A nanobody against the heme-degrading monooxygenase HmoA

An arginine stands out on one face of HmoA, a heme-degrading monooxygenase from Actinomycetes. Its long, positively charged side chain rises from a short helix, among glycines, prolines and hydrophobic residues, with a loop on either side. This is the surface our nanobody addresses. Every structure here is computed, and every verdict on binding comes from a prediction about the interface, not from a measurement.

The target sequence: MALEIALIDVVAGQEEAFEAAYREARRQLTAAGALSIRMTRGIETPTRFVLLVEWDSVETHEAFRAGEGFPIWRGLIGPHFANAPHVEHFNDVEG

The starting nanobody, numbered sequentially rather than by an antibody scheme: QVQLVESGGGLVQPGGSLRLSCVDSRSLISSSFVNWYRQAPGKERELVAALALTGRAGYADSVKGRFTISRDNAKNTVYLQMRDLKPEDTAVYYCNLIKEKDYLEGPWGQGTQVTVSS

Backbone model:
């Protein structure tokens, strides 16, 4: 299992539009096998968001990026990005 | 300055076909993600079709099976082939580009009007 973290800065004034776009776009992640999805908005910096997605592997996330759902996902949320999102994958630390 | 030019719109009868074109004067289409959007009067702009650099395409449910997005790298053009057009497809159609390494979209073009009516 791999946890994807995406740190997303949204253009100031477009936060609500980004949230709406995410609500429409998230079904593409579910259809591609995402095990869980959380989108969070910054309290100190309301233009900053963190997306957390559990995949069974990094390879499953990469398969999503090659599939039909990815262009739709990117096309819905991408217009709201203020800069390139930072994306990494993490393993659980047992305990 | 980057300038996207959409073309190929027009007036057609229901059931008709049109092919829209998207050209970037700076020849960046082969290195960019390409999306088509549309906006009807009084409505929000909505995603219609998206084309990844790999050539994989995605479509909105309302147009799936009727619209096809494609790329011609020799002509630096992305097409939206629309078939079996319906009155609800009436809108201004826009393309938008981002480079694979860029997550920011460039400015919107003027669009091309598609009108489907008897």
């Amino acid at each position: 299992m791999a946890l994807e973290i995406a740190l997303i800065d949204v253009v100031a004034g477009q936060e609500e539009a980004f949230e709406a776009a995410y609500r429409e776009a998230r079904r593409q992640l579910t259809a591609a096998g995402a095990l869980s999805i959380r989108m969070t908005r910054g309290i100190e910096t309301p233009t900053r968001f963190v997306l957390l997605v559990e995949w069974d592997s990094v390879e499953t996330h990469e398969a999503f990026r090659a599939g039909e759902g990815f262009p739709i996902w990117r096309g819905l949320i991408g217009p709201h990005f203020a800069n390139a999102p930072h994306v990494e994958h993490f393993n659980d630390v047992e305990g | 300055q980057v300038q996207l030019v959409e073309s190929g719109g027009g007036l057609v009868q229901p059931g008709g076909s049109l092919r829209l074109s998207c050209v970037d004067s700076r020849s960046l289409i082969s290195s960019s993600f390409v999306n088509w959007y549309r906006q009807a009067p009084g409505k929000e702009r909505e995603l219609v079709a998206a084309l990844a650099l790999t050539g994989r395409a995605g479509y909105a449910d309302s147009v799936k099976g009727r619209f096809t997005i494609s790329r011609d790298n020799a002509k630096n053009t992305v097409y939206l082939q629309m078939r079996d057009l319906k009155p609800e497809d009436t809108a201004v159609y826009y393309c938008n580009l981002i480079k694979e390494k860029d997550y920011l979209e460039g400015p919107w073009g003027q669009g091309t009007q598609v009108t489907v009516s008897s």

That arginine is the target's Arg74. In the starting model, the binder's Ile98 and Tyr103 lie against it, and Asp102 hydrogen-bonds to it through the backbone. From the binder's framework, Tyr37 bonds to the backbone of target Gly75, while Leu47 covers target Ile72, Gly75 and Leu76. All swaps are in the nanobody, and each variant is compared with the current lead, initially this starting design.

1. We begin with asparagine 35 to histidine, glycine 58 to phenylalanine, tyrosine 103 to glutamate and leucine 104 to alanine. The variant ranks lower and yields no reliable complex. Tyr103 had spanned the target's Arg74, Phe81, Ala84 and Pro85, and Leu104 had rested on its Asn83. Trading away their hydrophobic surface may hurt, but so may the added bulk at 35 and 58.

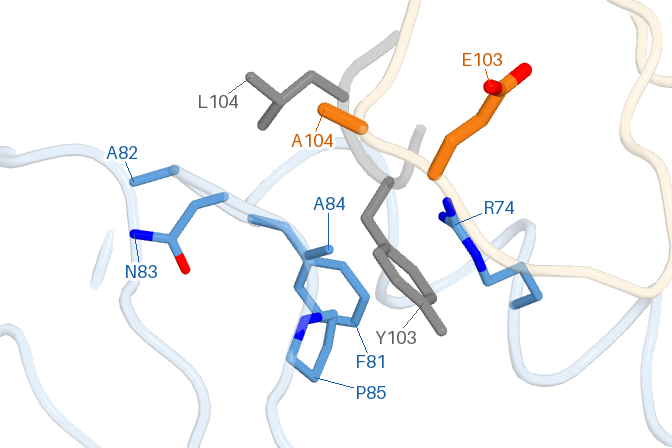
Tyrosine 103 to glutamate and leucine 104 to alanine near target Arg74, Phe81 and Asn83, with old side chains gray, new ones orange and target residues blue. These views use one predicted model apiece and draw its polar contacts as dashes; some don't hold up in repeat predictions, and the text doesn't count them.

2. Arginine 56 to lysine, in CDR2, leaves the ranking about level. Lysine stays against target Gly67 but gives up the hydrogen bond to the backbone of Ala66, while the binder's Ala52 settles onto target Pro71. The arginine's bond appears dispensable, or else is compensated.

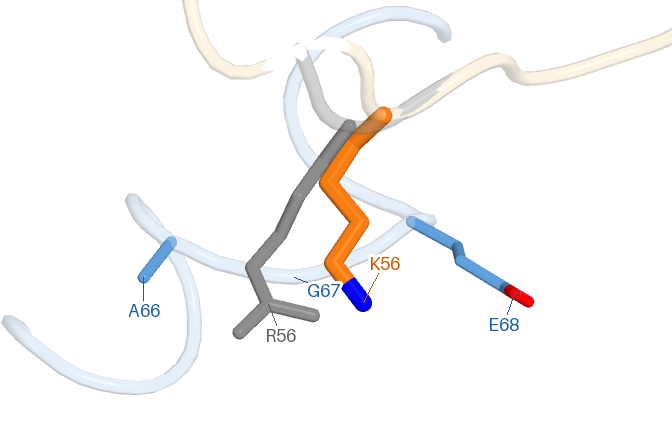
Arginine 56 to lysine, beside target Ala66, Gly67 and Glu68.

3. Tyrosine 103 to glycine, with leucine 104 to arginine, is disfavored by the calculation. Glycine has no side chain to cover the target's Arg74 and Phe81, and arginine brings a charge to where leucine met Asn83. The model finds no dependable placement, so the new contacts are unknown.

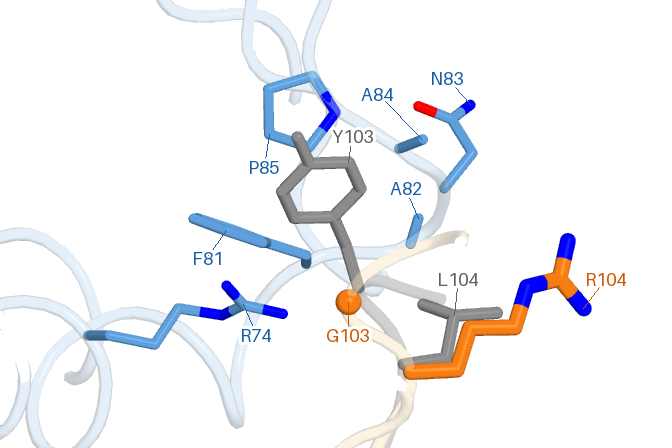
Tyrosine 103 to glycine and leucine 104 to arginine, laid onto the earlier pose near target Arg74, Phe81 and Asn83.

4. Next come phenylalanine 33 to threonine, arginine 56 to tyrosine, isoleucine 98 to methionine and tyrosine 103 to aspartate. The predicted effect is strongly negative. The original residues touched the target's Phe70, its Ala66 backbone and Arg74, so much of the interface changes at once. No trustworthy pose remains to single out a cause.

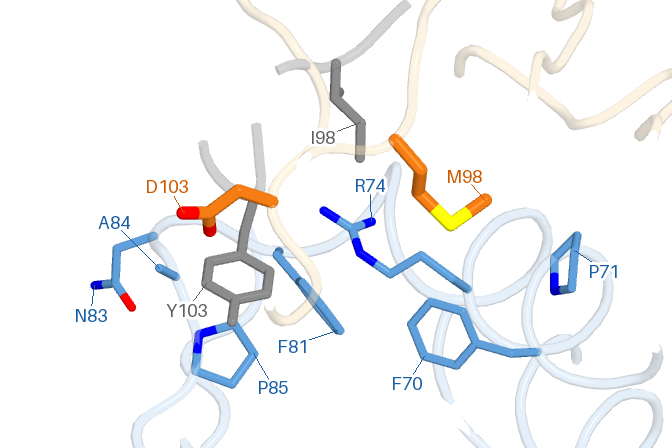
Tyrosine 103 to aspartate and isoleucine 98 to methionine, near target Phe70, Arg74 and Phe81.

5. Leucine 104 to tryptophan, on its own, is predicted to diminish binding. The docking becomes uncertain, and a broad, rigid indole may be hard to accommodate where leucine leaned on target Asn83.

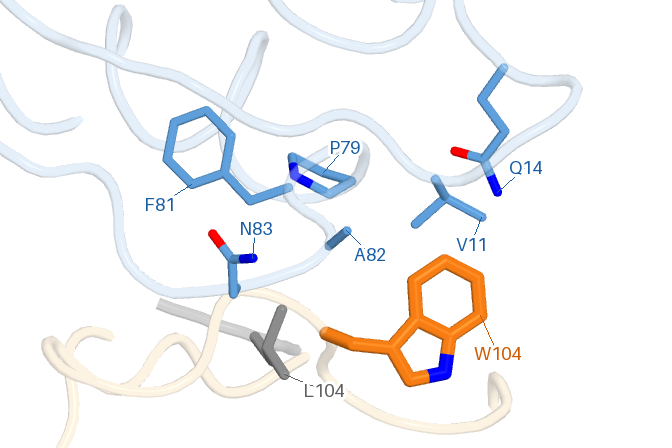
Leucine 104 to tryptophan, laid onto the earlier pose near target Pro79, Phe81 and Asn83.

6. With glutamate 105 to serine, the variant ranks far higher and becomes the current lead. Glutamate had pressed against target Pro79, which serine only grazes. Less contact hardly explains such a gain, but proline offers a carboxylate no partner, so we may be removing a poorly placed charge. In this lead, the binder's Leu104 sits on target Ala82, and Asp102 no longer bonds to Arg74.

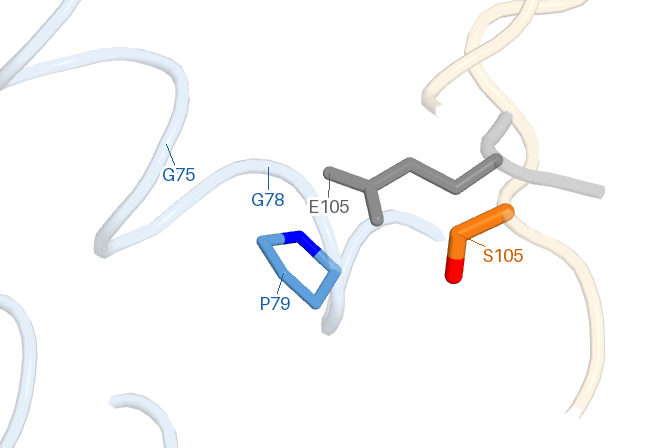
Glutamate 105 to serine, beside target Gly75, Gly78 and Pro79.

7. Tyrosine 103 to glycine and leucine 104 to arginine return, now alongside Ser105, and the predicted effect is neutral. The tyrosine's broad contact is gone, but Arg104 hydrogen-bonds to the backbone of target Ala82, and the binder's Asp102 pairs backbone to backbone with target Ala84. These bonds may offset the loss. The same pair ranked lower in variant 3, so its cost depends on its neighbors.

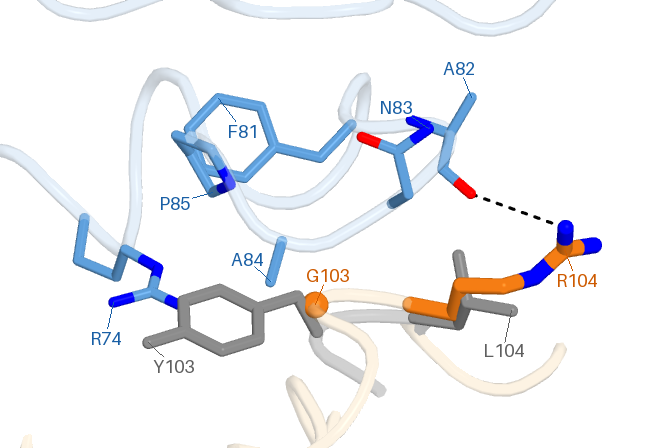
Tyrosine 103 to glycine and leucine 104 to arginine, near target Phe81, Ala82 and Ala84.

8. Asparagine 35 to phenylalanine, arginine 56 to phenylalanine, glycine 58 to isoleucine and glutamate 100 to aspartate are together strongly disfavored by the calculation. No credible complex emerges. The binder's Asn35 and Gly58 had skimmed the helix around target Pro71, so larger groups could crowd it, and phenylalanine cannot donate Arg56's hydrogen bond.

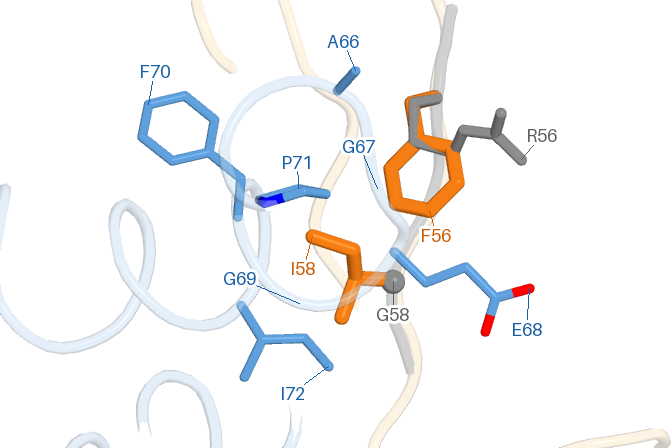
Arginine 56 to phenylalanine and glycine 58 to isoleucine, laid onto the earlier pose near target Glu68, Pro71 and Ile72.

9. Aspartate 102 to asparagine ranks lower. The swap removes a negative charge with little change of shape, yet both residues merely brush target Asn83 and Ala84. The contacts do not explain the drop.

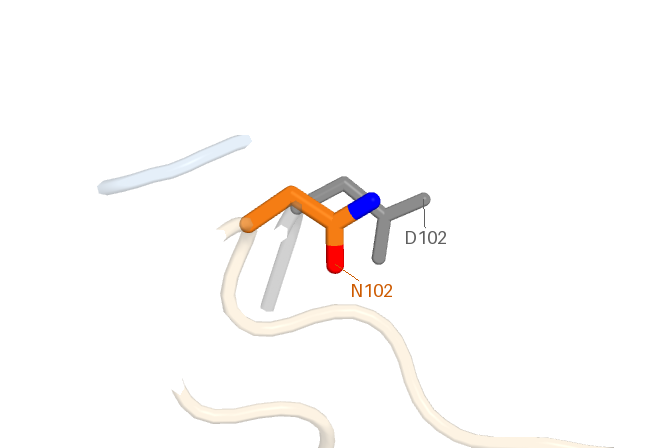
Aspartate 102 to asparagine, with no target residue near enough to draw.

10. Now we combine asparagine 35 to arginine, alanine 50 to leucine, tyrosine 59 to histidine and aspartate 102 to tyrosine. Predicted binding diminishes sharply, and the placement is unreliable. The binder's Ala50 had sat directly on target Pro71, with Asn35 close by. Crowding there is plausible, though the other swaps may contribute.

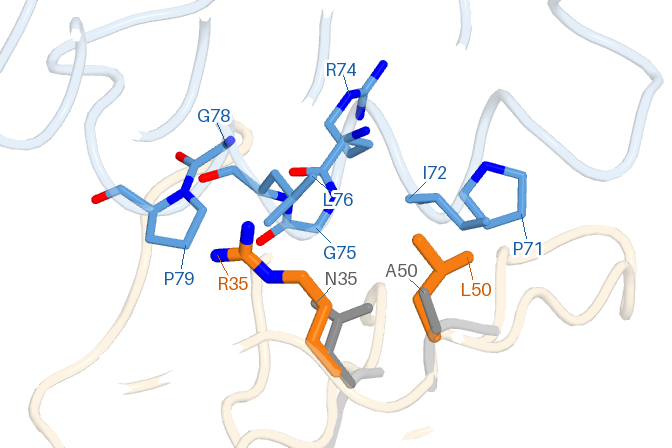
Alanine 50 to leucine and asparagine 35 to arginine, laid onto the earlier pose near target Pro71, Arg74 and Gly75.

11. Phenylalanine 33 to aspartate, arginine 56 to isoleucine, lysine 99 to leucine and tyrosine 103 to glycine are favored by the calculation, and all carry into a new lead. Where phenylalanine lay on target Phe70 and Arg74, Asp33 forms a salt bridge with that arginine. The backbone of Leu99 also bonds to Arg74, and the binder's Lys101 pairs with the backbone of target Ala84. Ile56 retains only the contact with target Glu68, Gly103 contributes little surface, and Leu104 moves onto target Pro79. Charge pairing is an appealing explanation, but no swap is isolated.

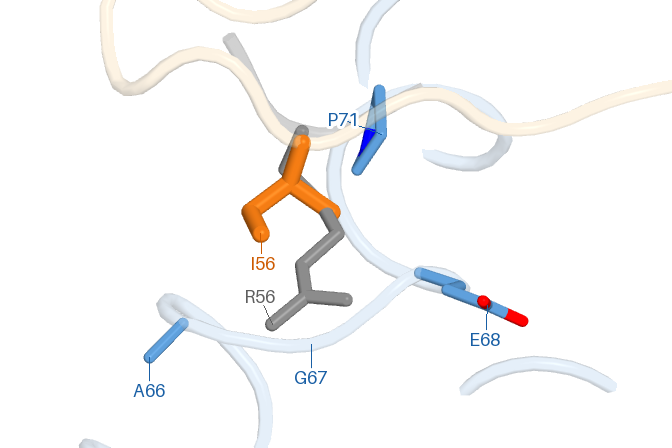
Arginine 56 to isoleucine, beside target Ala66, Gly67, Glu68 and Pro71.

12. For aspartate 33 to glutamate with lysine 101 to methionine, the predicted effect is large and negative. The salt bridge to target Arg74 survives, but Met101 loses the backbone pairing with Ala84. The binder's Leu99, Ala52 and Leu104 also release target Arg74, Pro71 and Pro79, respectively. Either swap might disturb the fit, and the salt bridge alone is evidently not enough.

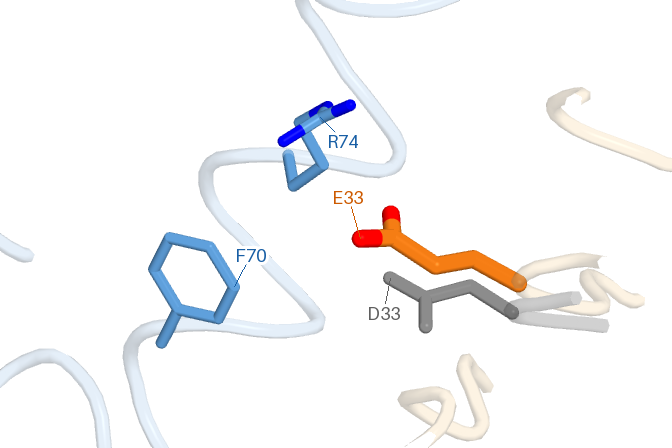
Aspartate 33 to glutamate, beside target Phe70 and Arg74.

13. Valine 34 to alanine, leucine 99 to aspartate, aspartate 102 to asparagine and leucine 104 to arginine make little difference to predicted binding. Position 34 stays out of contact, and 99 loses its bond to target Arg74. Asn102 takes over the Ala84 backbone pairing from Lys101, while Arg104 and Ser105 bond to the backbones of target Ala82 and Pro79. Gains and losses seem to cancel, and the lead stays.

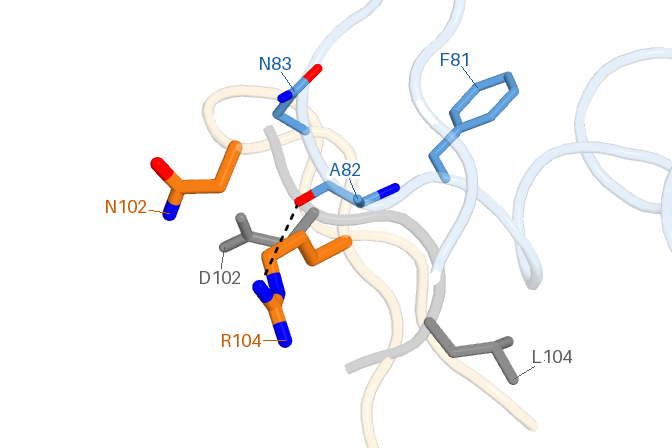
Leucine 104 to arginine and aspartate 102 to asparagine, with the old binder laid onto the new pose near target Phe81, Ala82 and Asn83.

14. Taking aspartate 33 to tryptophan, isoleucine 98 to leucine, glutamate 100 to aspartate and leucine 104 to proline gives a variant that ranks far lower. The nanobody shifts on the target. Trp33 reaches target Phe70 but cannot form the salt bridge, Leu98 loses isoleucine's hold on Gly78 and Pro79, and the backbone bonds to Arg74 and Ala84 disappear. New contacts, such as Pro104 on target Asn83 and Ala84, apparently fail to compensate.

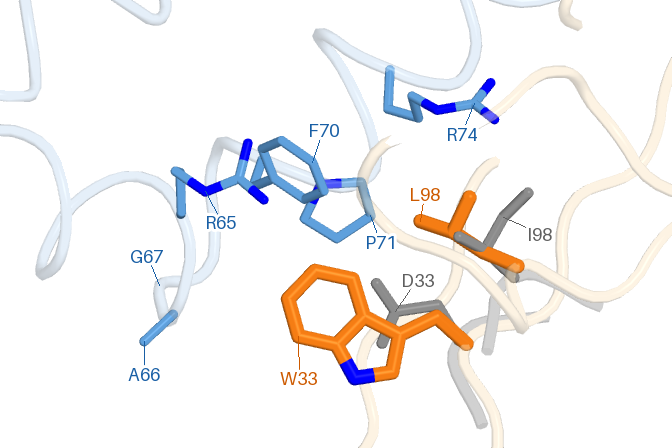
Aspartate 33 to tryptophan and isoleucine 98 to leucine, with the old binder laid onto the new pose near target Phe70, Pro71 and Arg74.

15. Alanine 50 to arginine, alone, is heavily disfavored by the calculation, which produces no convincing complex. Alanine's methyl group had rested on the ring of target Pro71. We can infer a snug, nonpolar spot that suits neither the length nor the charge of arginine.

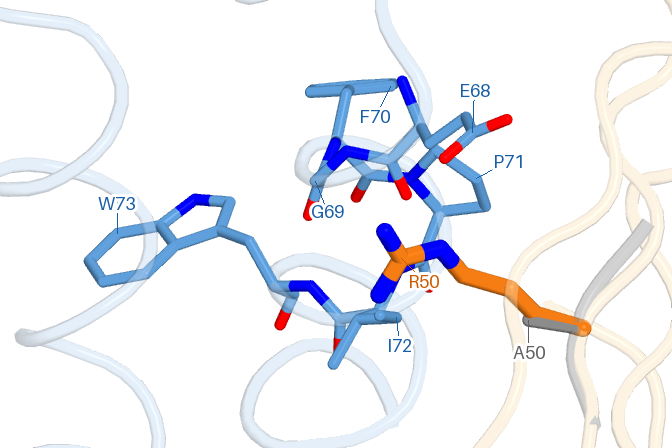
Alanine 50 to arginine, laid onto the earlier pose near target Phe70, Pro71 and Ile72.

16. Alanine 50 to proline, glycine 58 to glutamate, leucine 99 to tyrosine and leucine 104 to glutamate are predicted to diminish binding greatly. The pose is again unresolved. Proline could distort the strand facing target Pro71, and the new glutamates would lie near target Glu68 and Pro79, neither of which welcomes a negative charge. These remain possibilities only.

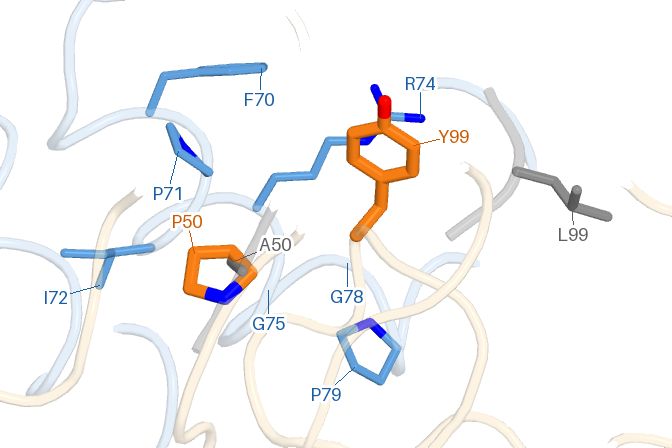
Leucine 99 to tyrosine and alanine 50 to proline, laid onto the earlier pose near target Pro71, Arg74 and Pro79.

17. Isoleucine 56 to asparagine, with leucine 104 to arginine, is predicted to boost binding, and this becomes the current lead. Isoleucine had only leaned on target Glu68, whereas Asn56 hydrogen-bonds to the backbone of Arg65, Ala66 and Gly67. A small amide suits the exposed backbone at a helix end. Arg104 leaves target Pro79 and lightly touches Phe81 and Ala82. The binder's Glu100 now forms a salt bridge with target Arg74 as Leu99's bond lapses, and Asp102 replaces Lys101 opposite Ala84. The credit belongs to the pair.

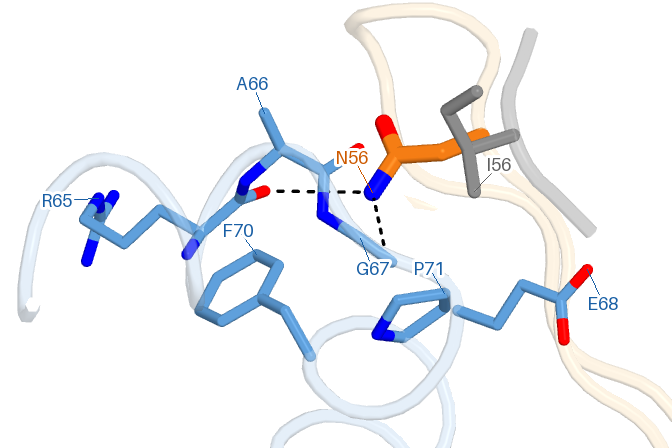
Isoleucine 56 to asparagine, beside target Arg65, Ala66, Gly67 and Glu68.

18. The predicted effect of aspartate 33 to serine, tyrosine 59 to valine, leucine 99 to isoleucine and glutamate 100 to lysine is steeply negative. Neither Ser33 nor Lys100 holds target Arg74, and lysine may repel it. Positions 59 and 99 had little contact to lose, so the missing salt bridges are the likeliest cause.

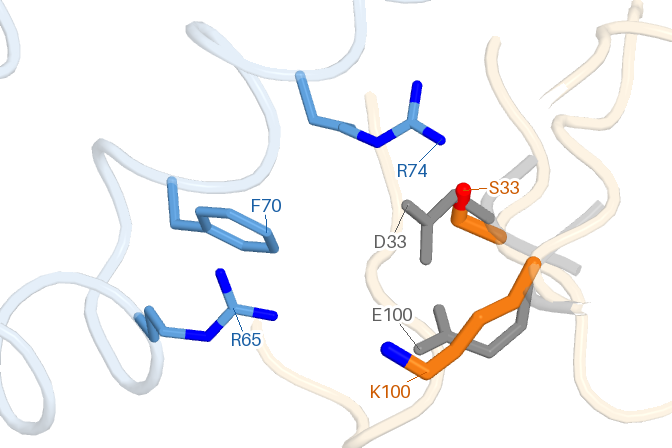
Glutamate 100 to lysine and aspartate 33 to serine, near target Arg65, Phe70 and Arg74.

19. Alanine 52 to leucine, with aspartate 102 to asparagine, ranks much lower. Leucine touches target Phe70 and Pro71 as alanine did, but the binder's Asn56 loses its bond to target Arg65, perhaps displaced by the extra bulk. Asn102 also fails to keep the Ala84 backbone pairing, so either swap could be responsible.

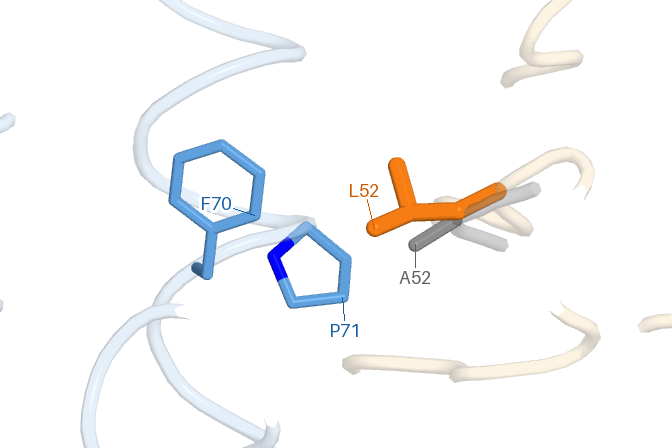
Alanine 52 to leucine, beside target Phe70 and Pro71.

The best design overall is variant 17, which ranks far higher than the start and has a confidently predicted interface. It carries Asp33, Asn56, Leu99, Gly103, Arg104 and Ser105.

Its sequence: QVQLVESGGGLVQPGGSLRLSCVDSRSLISSSDVNWYRQAPGKERELVAALALTGNAGYADSVKGRFTISRDNAKNTVYLQMRDLKPEDTAVYYCNLILEKDGRSGPWGQGTQVTVSS

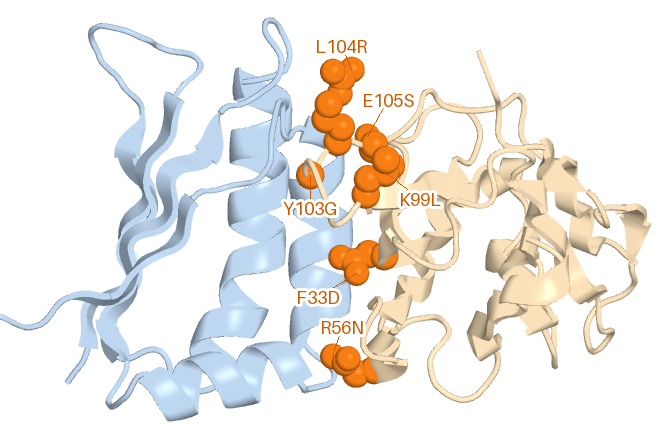
The whole final complex, with the target pale blue, the binder pale orange and side chains that differ from the start as orange spheres.

So what does this target want? The predictions favor acidic side chains around its Arg74, supplied by the binder's Asp33 and Glu100, with Ile98 lying alongside. They favor small alanines at binder positions 50 and 52 against target Pro71 and Phe70, and a compact polar residue, Asn56, at the backbone of target residues 65 to 67. Framework Tyr37 and Leu47, never varied, hold the helix around target Gly75. In CDR3, the modelled interface uses Asp102's backbone to pair with target Ala84, and once 105 is serine it can do without an aromatic ring at 103.

The clearest things to avoid, by these predictions, are glutamate at binder position 105, arginine at 50 and, in the starting design, tryptophan at 104. Removing the acids around target Arg74, or adding bulk at binder positions 35, 52 and 58, also looks unfavorable, although those changes appear only in combination with other swaps.